User: The target is a pyridoxamine 5'-phosphate oxidase N-terminal domain-containing protein from Nocardiaceae.

Target sequence: MTWNDLATSKYALLTTYKKDGTPVGTPVWVAPDGDRILIWTTRESWKVRRMRRDPRVLLQECDNRGRTVGTEVHTGTATILDADGTRHVRDTVASKYGVLGALAIRGHRLLRGAEASVGIAIAERGS

Starting antibody Fv: VH: QITLKESGPTLVKPTQTLTLTCTFSGFSLSTSDVVVSWIRQPPGKALEWLALITSKGKSDNNPSLKSRLTVTKDTSKNQVVLTMTNMDPVDTATYYCARLSNSLSFAYWGQGTLVTVSS VL: DIQMTQSPSSLSTSVGDRVTITCRASQGILNGIAWYQQKPGKAPKLLIYETSKLQSGVASRFSGSGSGTDFTFTISSLQPEDVATYFCQQLTPLAITFGQGTKLEIK

Folding the sequences together gives this model.
Amino acid sequence: MTWNDLATSKYALLTTYKKDGTPVGTPVWVAPDGDRILIWTTRESWKVRRMRRDPRVLLQECDNRGRTVGTEVHTGTATILDADGTRHVRDTVASKYGVLGALAIRGHRLLRGAEASVGIAIAERGS
Amino acid sequence: QITLKESGPTLVKPTQTLTLTCTFSGFSLSTSDVVVSWIRQPPGKALEWLALITSKGKSDNNPSLKSRLTVTKDTSKNQVVLTMTNMDPVDTATYYCARLSNSLSFAYWGQGTLVTVSS
Amino acid sequence: DIQMTQSPSSLSTSVGDRVTITCRASQGILNGIAWYQQKPGKAPKLLIYETSKLQSGVASRFSGSGSGTDFTFTISSLQPEDVATYFCQQLTPLAITFGQGTKLEIK
């Protein structure tokens, strides 16, 4: 599975690192943005805190429970996006997932507020 | 008062196509920004989401059934229509239409219609 | 694909008792969840929406709480008319999913 194929998958396993180097995998929703992979997630989450400290990440295809599919692992560098970038990520995720995607994004914003979610852009690092 | 009511056949033979109509009152597809969903429940089992359609005509189908399902609307009749192809005895269930709210929940349900699939 | 695991699957207890039912999602829920009551031969009735908000006309003994992957539905003092099946519901970008239900009985 290529980087571009991964961007169109239902889920990806995002691996971030604790301060002591321990890897932590979490399933995330992804969307393509040119040669980047976009992630929509909760601003106040441990994965976001880890990426602020250490932007090195791994991405792999997974099922909805985070169980990996296949063996290919991609390395990336994470950037936590500002409000405009986060809006772009929400729009891109909504476009990818259709009506349910749009409803989920709108519902989260209404329930928690626009600042409760954040967009992340992952640039592929060389293999 | 907001009401929804399912109508259509109660008995279908295997391989036939099921067509169900949801007729609503107390709100209008032409003047409301609403989402109507089809949901089924096999006897004694969990509810299963089938499909939804917006008042603007955009729709999503359950991926596990996607090729079998078509949802359309008729704004002038205040109706939504579900078509499900190649019916099988495992599709025997009570079929509901329900309105999805902005809170992503279903406060308004039809009474349901039992559809039996047998030869 | 069912993504909500509900426990217990059945429960028998006494009038006046506190009842607790849980739903666990396979991954963190960004939106709230809903709880429904269903009696035999009837359509589901919405009790709780957005995790903890009581639907209009629903008795105050019903409540909900939770976040992330773990959600709880509570009946503070069980009444005879509360005999029913209870289930949770979520909406994700991929699907609307329901818990398998908890059948509640009075012993």
């Amino acid at each position: 599975m290529t980087w571009n194929d991964l961007a169109t998958s239902k889920y990806a396993l995002l691996t971030t690192y604790k301060k002591d180097g321990t890897p932590v995998g979490t399933p995330v929703w992804v969307a393509p943005d040119g040669d980047r992979i976009l992630i929509w997630t909760t601003r106040e989450s441990w994965k976001v805190r880890r990426m602020r400290r250490d932007p090195r990440v791994l991405l792999q295809e997974c099922d909805n429970r985070g169980r990996t599919v296949g063996t290919e692992v991609h390395t990336g560098t994470a950037t936590i996006l500002d409000a405009d970038g986060t809006r772009h990520v929400r729009d891109t995720v909504a476009s990818k997932y259709g009506v349910l995607g749009a409803l989920a994004i709108r519902g989260h914003r209404l329930l928690r507020g626009a600042e409760a979610s954040v967009g992340i852009a992952i640039a592929e690092r060389g293999s | 008062q907001i009401t929804l009511k399912e109508s259509g056949p109660t008995l279908v033979k295997p391989t036939q196509t099921l067509t169900l109509t949801c007729t609503f009152s107390g709100f209008s597809l032409s003047t409301s920004d609403v989402v109507v969903s089809w949901i089924r429940q096999p006897p004694g089992k969990a509810l299963e989401w089938l499909a939804l359609i917006t008042s603007k005509g955009k729709s999503d189908n359950n991926p596990s059934l996607k090729s079998r399902l078509t949802v359309t609307k008729d704004t002038s009749k205040n109706q939504v229509v579900l078509t499900m192809t190649n019916m099988d005895p495992v599709d025997t269930a009570t079929y509901y239409c329900a309105r999805l709210s902005n809170s992503l929940s279903f406060a308004y349900w039809g009474q349901g219609t039992l559809v039996t699939v047998s030869s | 694909d069912i993504q909500m695991t509900q426990s217990p699957s059945s429960l028998s207890t006494s009038v006046g008792d506190r009842v607790t039912i849980t739903c666990r999602a396979s991954q963190g829920i960004l939106n709230g969840i809903a709880w429904y009551q269903q009696k035999p031969g009837k359509a589901p009735k919405l009790l709780i929406y957005e995790t903890s908000k009581l639907q209009s006309g629903v008795a105050s003994r019903f409540s909900g709480s939770g976040s992330g992957t773990d959600f709880t539905f509570t009946i503070s003092s069980l009444q005879p008319e509360d005999v029913a099946t209870y289930f949770c519901q979520q909406l994700t970008p991929l699907a609307i999913t329901f818990g398998q239900g908890t059948k509640l009985e009075i012993k």

Expert: Every structure and outcome here is a computed prediction, with no laboratory measurement behind it.

User: With the heavy chain (HC) and light chain (LC) each numbered sequentially, what does HC D60->Q in CDR-H2 do?

Expert: The design ranks about the same as the start, so the edit is not kept. Glutamine, like aspartate, hydrogen-bonds to the backbone of target V99 and L100, which suggests that this role needs no negative charge. Its packing against V99 goes, as do the LC L30 contact with target W29 and the LC N31 bond to target H108, at no evident cost.

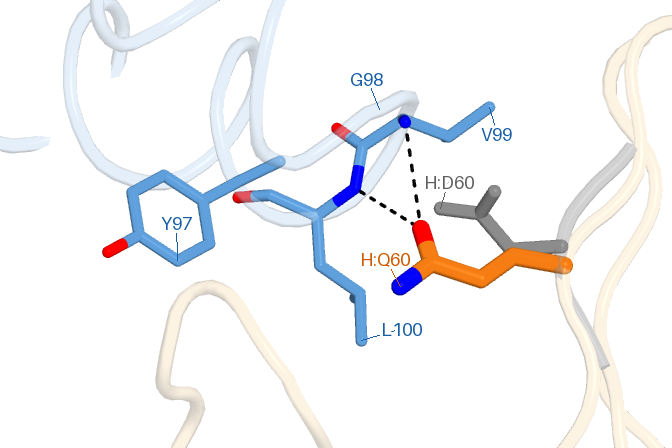
HC D60->Q beside target Y97, G98, V99 and L100, with the old side chain gray, the new one orange and target residues blue. These views use one predicted model apiece and draw its polar contacts as dashes; the discussion ignores those that don't recur across predictions.

User: What about HC T54->M, in the same loop?

Expert: The ranking hardly moves, and threonine stays. Either side chain rests against target V99. Elsewhere, the HC picks up contacts with target L103 and L110, while HC L52 leaves target L100 and HC D60 loses its hydrogen bonds to the backbone. These gains and losses may cancel.

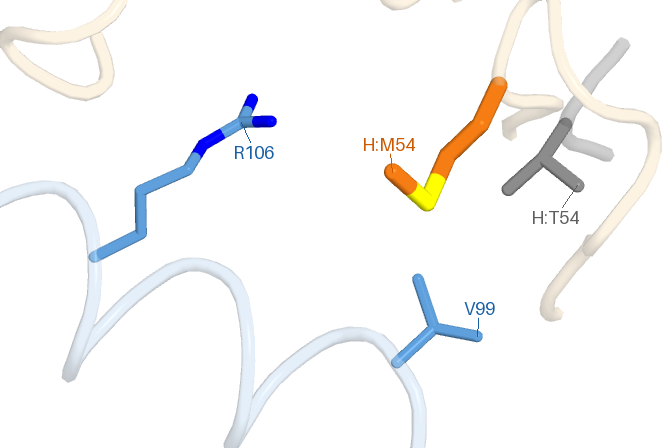
HC T54->M with target V99 and R106.

User: How does HC L52->E fare?

Expert: It ranks far worse and is dropped. This CDR-H2 leucine lies against target V99 and L100, both hydrophobic. The glutamate design has no reliably predicted arrangement, so its contacts are unknown, but burying a charge against those side chains is probably costly.

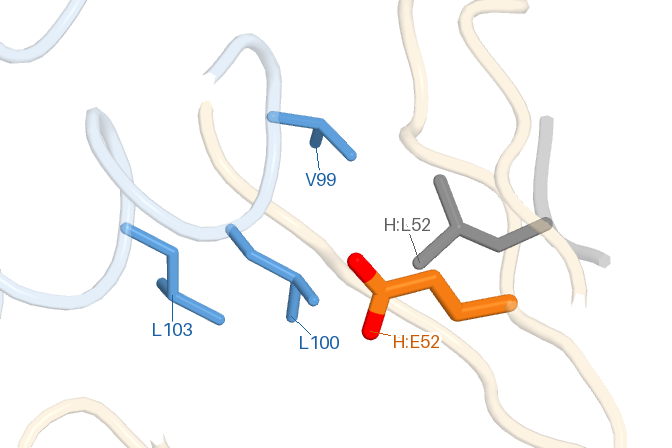
HC L52->E with target V99, L100 and L103.

User: What happens with LC A95->W in CDR-L3?

Expert: This design ranks level with the start, so alanine remains. Alanine only grazes target L100, whereas tryptophan reaches target N64. There seems to be room for a large ring, though the new contact brings no clear benefit.

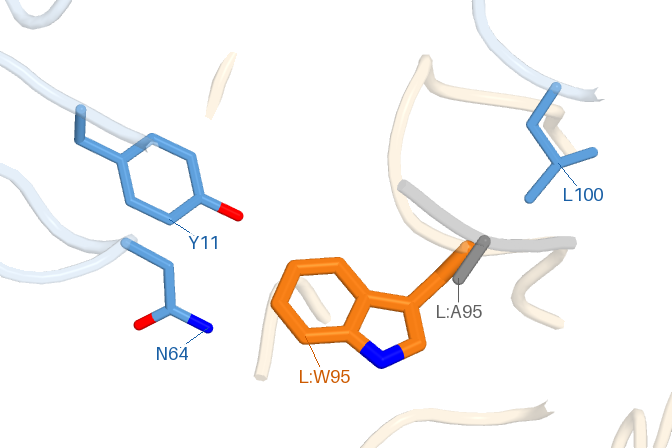
LC A95->W with target Y11, N64 and L100.

User: And LC Q27->K in CDR-L1?

Expert: That ranks worse, and glutamine is retained. It sits at the fringe of target Y11, P27, W29 and N64, and with lysine the complex cannot be modelled with confidence. A positive charge may be unwelcome here, but such light contacts do not really explain the drop.

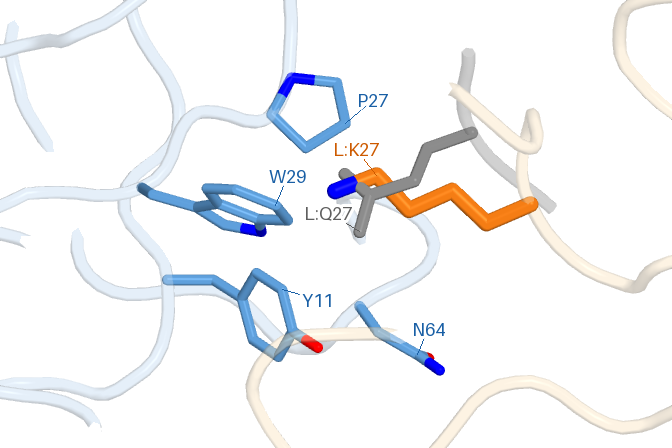
LC Q27->K with target Y11, P27, W29 and N64.

User: What does LC E50->M do in CDR-L2?

Expert: It leaves the ranking essentially unchanged and is not carried forward. Glutamate already leans on target L111. Methionine extends that contact to target L110, and HC L104 now meets target G107, yet the extra packing appears to count for little.

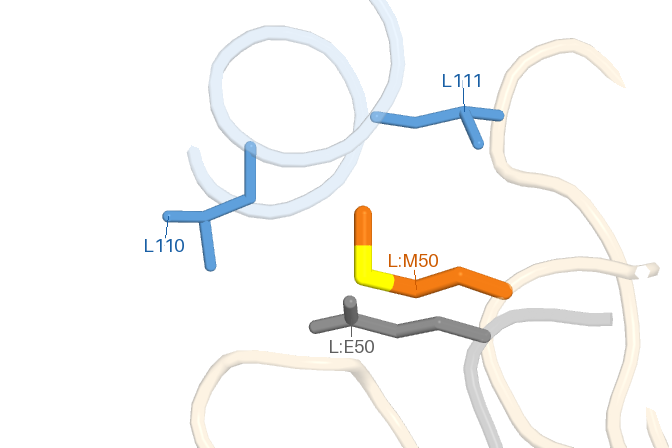
LC E50->M with target L110 and L111.

User: Back in CDR-L3, how does LC A95->G compare?

Expert: The design ranks worse, so the start is still the best design so far. Alanine merely brushes target L100, and the glycine version yields no dependable structure of the complex. Since tryptophan is tolerated here, the trouble may be glycine's backbone flexibility loosening the loop.

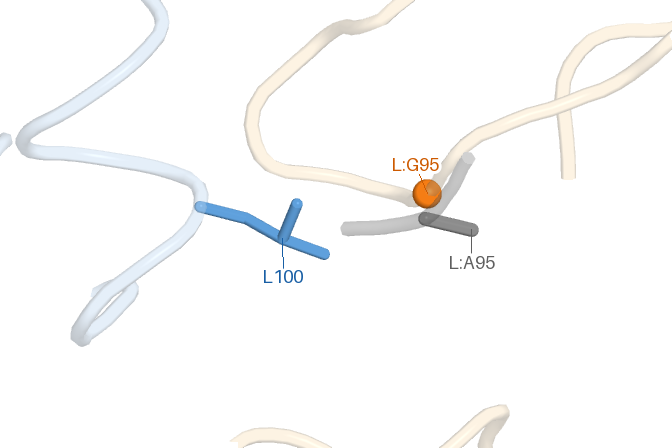
LC A95->G with target L100.

User: What comes of LC P93->F in that loop?

Expert: It ranks better and becomes the best design so far. Proline touches target W29, Y97 and A104. Phenylalanine keeps those partners and adds target W40, V93, G101 and I105, while HC V35 gains a contact with target L103. The aromatic ring likely fills a hydrophobic pocket that proline only partly occupies.

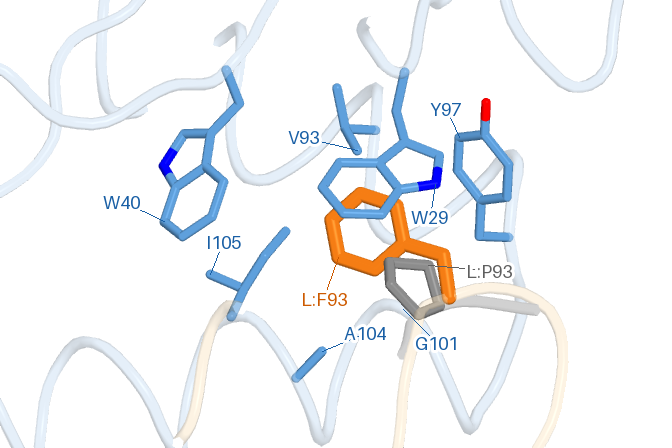
LC P93->F with target W29, W40, V93, Y97, G101, A104 and I105.

User: Building on LC F93, what if HC L52->Y and LC L91->Y are made together?

Expert: The pair ranks far worse, and both are discarded. HC L52 covers target V99 and L100, and LC L91, in CDR-L3, sits against target L100 and A104. No trustworthy placement emerges with the tyrosines. They may be too bulky or polar for the space around target L100, though either edit could be responsible.

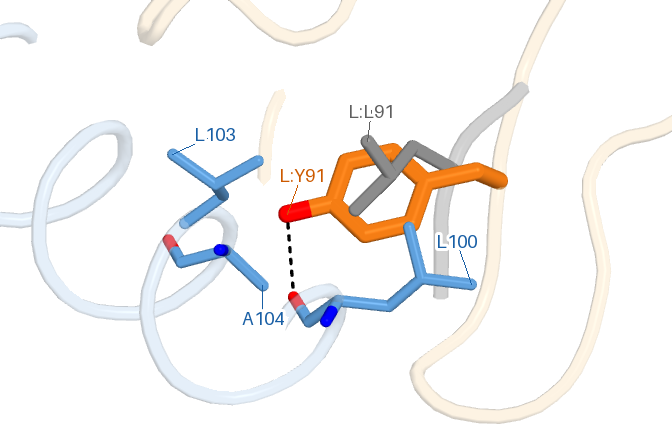
LC L91->Y with target L100, L103 and A104.

User: How about HC L104->Y in CDR-H3?

Expert: This one ranks worse than the best design so far, so leucine stays. Leucine contacts target L103, while tyrosine lies against both L103 and G107 and hydrogen-bonds to their backbone. However, HC D60 stops packing against target L100, and LC N31 loses both its bond and its packing with target A104. The local gains seem to come at the expense of other loops.

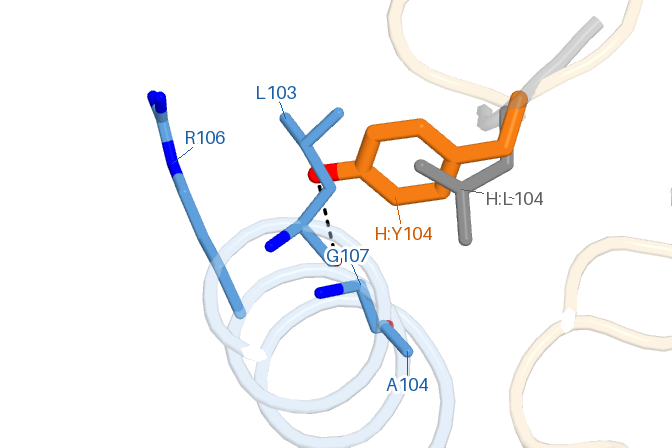
HC L104->Y with target L103, A104, R106 and G107.

User: What is the effect of LC I96->L in CDR-L3?

Expert: The design ranks worse and is set aside. Isoleucine nestles against target L100, which leucine scarcely reaches. HC L52 and D60 also lose their packing with that residue, and HC T54 leaves target V99, although HC L52 gains target L103. Moving the side chain's branch point apparently disturbs the fit across this patch.

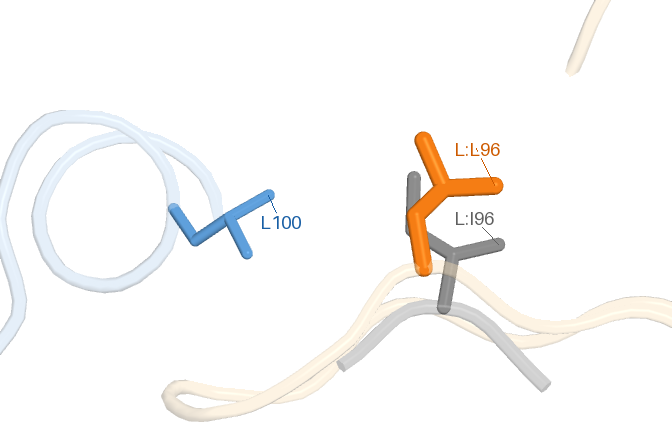
LC I96->L with target L100.

User: And LC F93->W?

Expert: Tryptophan ranks far worse, so phenylalanine is kept. The phenyl ring is surrounded by target W29, W40, V93, Y97, G101, A104 and I105, whereas the tryptophan complex is too uncertain to interpret. Taken with proline, this suggests a pocket of limited size that accepts phenylalanine but not the larger indole.

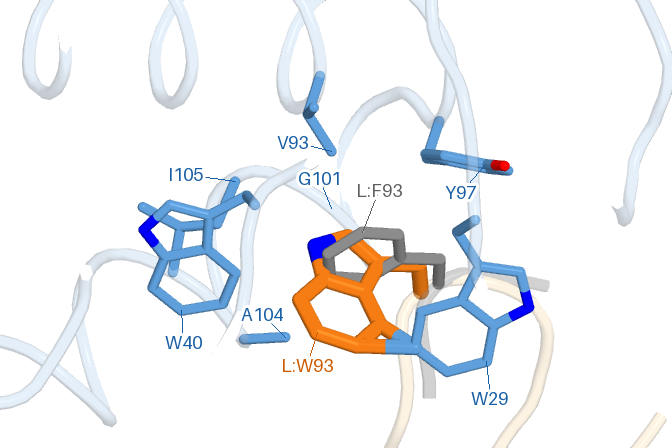
LC F93->W with target W29, W40, V93, Y97, G101, A104 and I105.

User: Where does LC N31->T in CDR-L1 land?

Expert: It ranks on a par with the best design so far and is not adopted. Asparagine touches target A104 and H108 and hydrogen-bonds to their backbone. Threonine gives up the bonds but keeps the packing and adds target G107, so those bonds look replaceable.

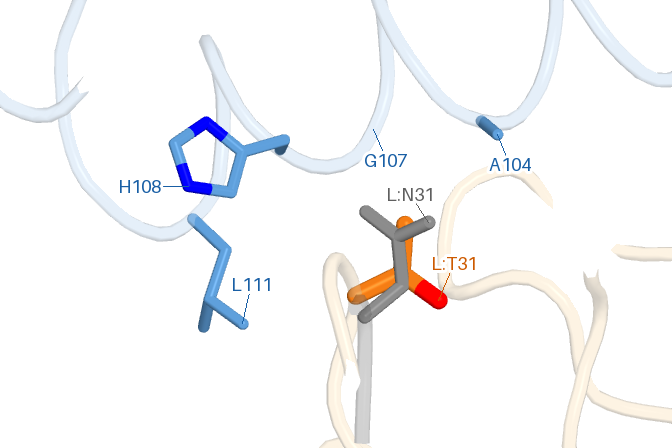
LC N31->T with target A104, G107, H108 and L111.

User: What about combining HC L100->D in CDR-H3 with LC L30->R in CDR-L1?

Expert: Together they rank far worse, and neither is kept. HC L100 lightly touches target L103, and LC L30 rests on target W40. With both edits, the prediction cannot settle where the antibody sits. Each puts a charge beside a nonpolar surface, a plausible penalty, but their effects cannot be separated.

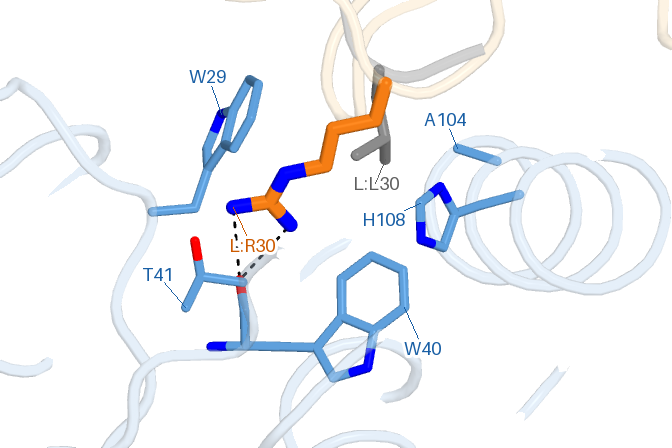
LC L30->R with target W29, W40, T41, A104 and H108.

User: How do HC D33->R in CDR-H1 and LC E50->D in CDR-L2 do together?

Expert: This design ranks better, and both edits join LC F93 in the best design so far. LC D50 keeps glutamate's contact with target L111 and adds a salt bridge to target R112, perhaps because the shorter side chain places its charge more suitably. HC R33, by contrast, replaces a salt bridge to target R106 with a nearby like charge, and HC N102 loses its hydrogen bond to that arginine.

New packing also appears between HC S103 and target L111, HC L104 and target G107, and LC L94 and target W29. The gains may outweigh the expected repulsion, but neither edit is tried alone, so the credit belongs to the pair.

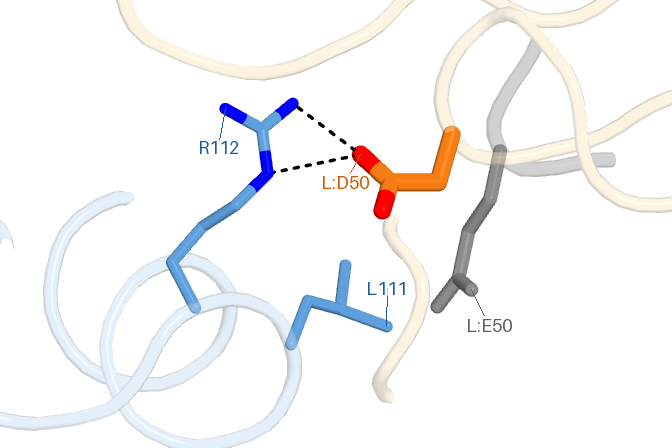
LC E50->D with target L111 and R112.

User: From there, what does HC L104->Q do?

Expert: It ranks worse, leaving leucine in place. Leucine now lies against target L103 and G107, and glutamine trades that packing for hydrogen bonds to the backbone of target L103 and A104. Tyrosine also adds bonds here and ranks worse, so a moderately sized nonpolar side chain seems to suit this stretch of helix.

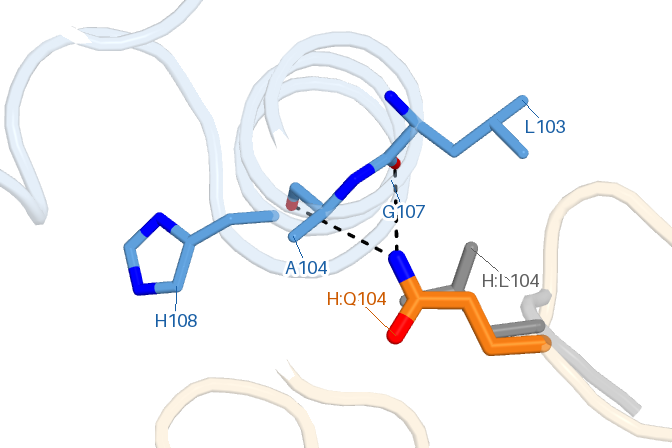
HC L104->Q with target L103, A104, G107 and H108.

User: What happens with LC L30->Y?

Expert: The design ranks better, and the edit is carried forward. Leucine at this stage packs only against target W40. Tyrosine spans target W29, W40 and T41 and hydrogen-bonds to T41. Its ring probably suits the neighbouring tryptophans, adding a polar bond without sacrificing hydrophobic contact.

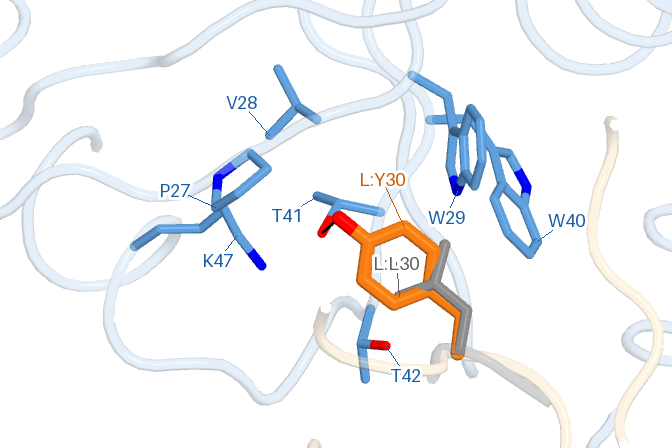
LC L30->Y with target W29, W40, T41 and their neighbours.

User: Which design is the best overall?

Expert: It carries HC D33->R with LC L30->Y, E50->D and P93->F. It ranks far better than the start, and its interface is predicted with confidence.

Its sequence: VH: QITLKESGPTLVKPTQTLTLTCTFSGFSLSTSRVVVSWIRQPPGKALEWLALITSKGKSDNNPSLKSRLTVTKDTSKNQVVLTMTNMDPVDTATYYCARLSNSLSFAYWGQGTLVTVSS VL: DIQMTQSPSSLSTSVGDRVTITCRASQGIYNGIAWYQQKPGKAPKLLIYDTSKLQSGVASRFSGSGSGTDFTFTISSLQPEDVATYFCQQLTFLAITFGQGTKLEIK

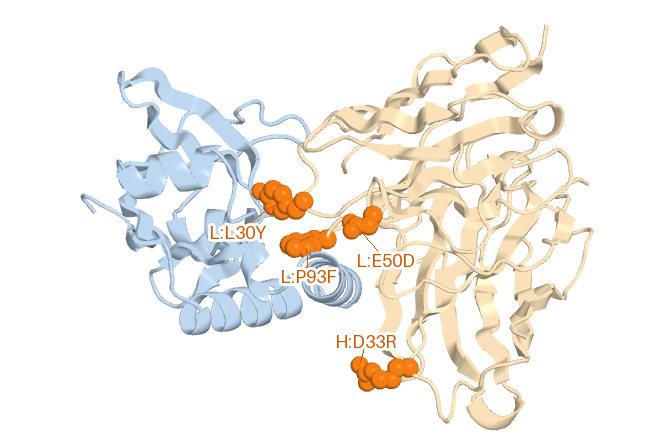
The whole final complex, with the target pale blue, the binder pale orange and side chains that differ from the start as orange spheres.

User: What does this target want from a binder?

Expert: The predictions favor closely fitted hydrophobic side chains. The clearest gains are aromatic: phenylalanine at LC 93, in the pocket lined by target W29, W40, Y97 and I105, and tyrosine at LC 30, against the same tryptophans and target T41. Along the target helix from V99 to G107, they favor retaining the aliphatic HC L52, HC L104 and LC I96, and possibly LC L91, which is changed only as part of a pair.

Polar contacts allow more latitude, as HC 60 accepts aspartate or glutamine and LC 31 accepts asparagine or threonine. Aspartate at LC 50, facing target R112, is favored in combination with HC R33.

The predictions argue against glutamate at HC 52, lysine at LC 27, tryptophan at LC 93, glycine at LC 95 and leucine at LC 96. They also disfavor the paired tyrosines at HC 52 and LC 91 and the paired charges at HC 100 and LC 30. As HC 104 suggests, a new hydrogen bond is unlikely to improve predicted binding when it costs existing packing.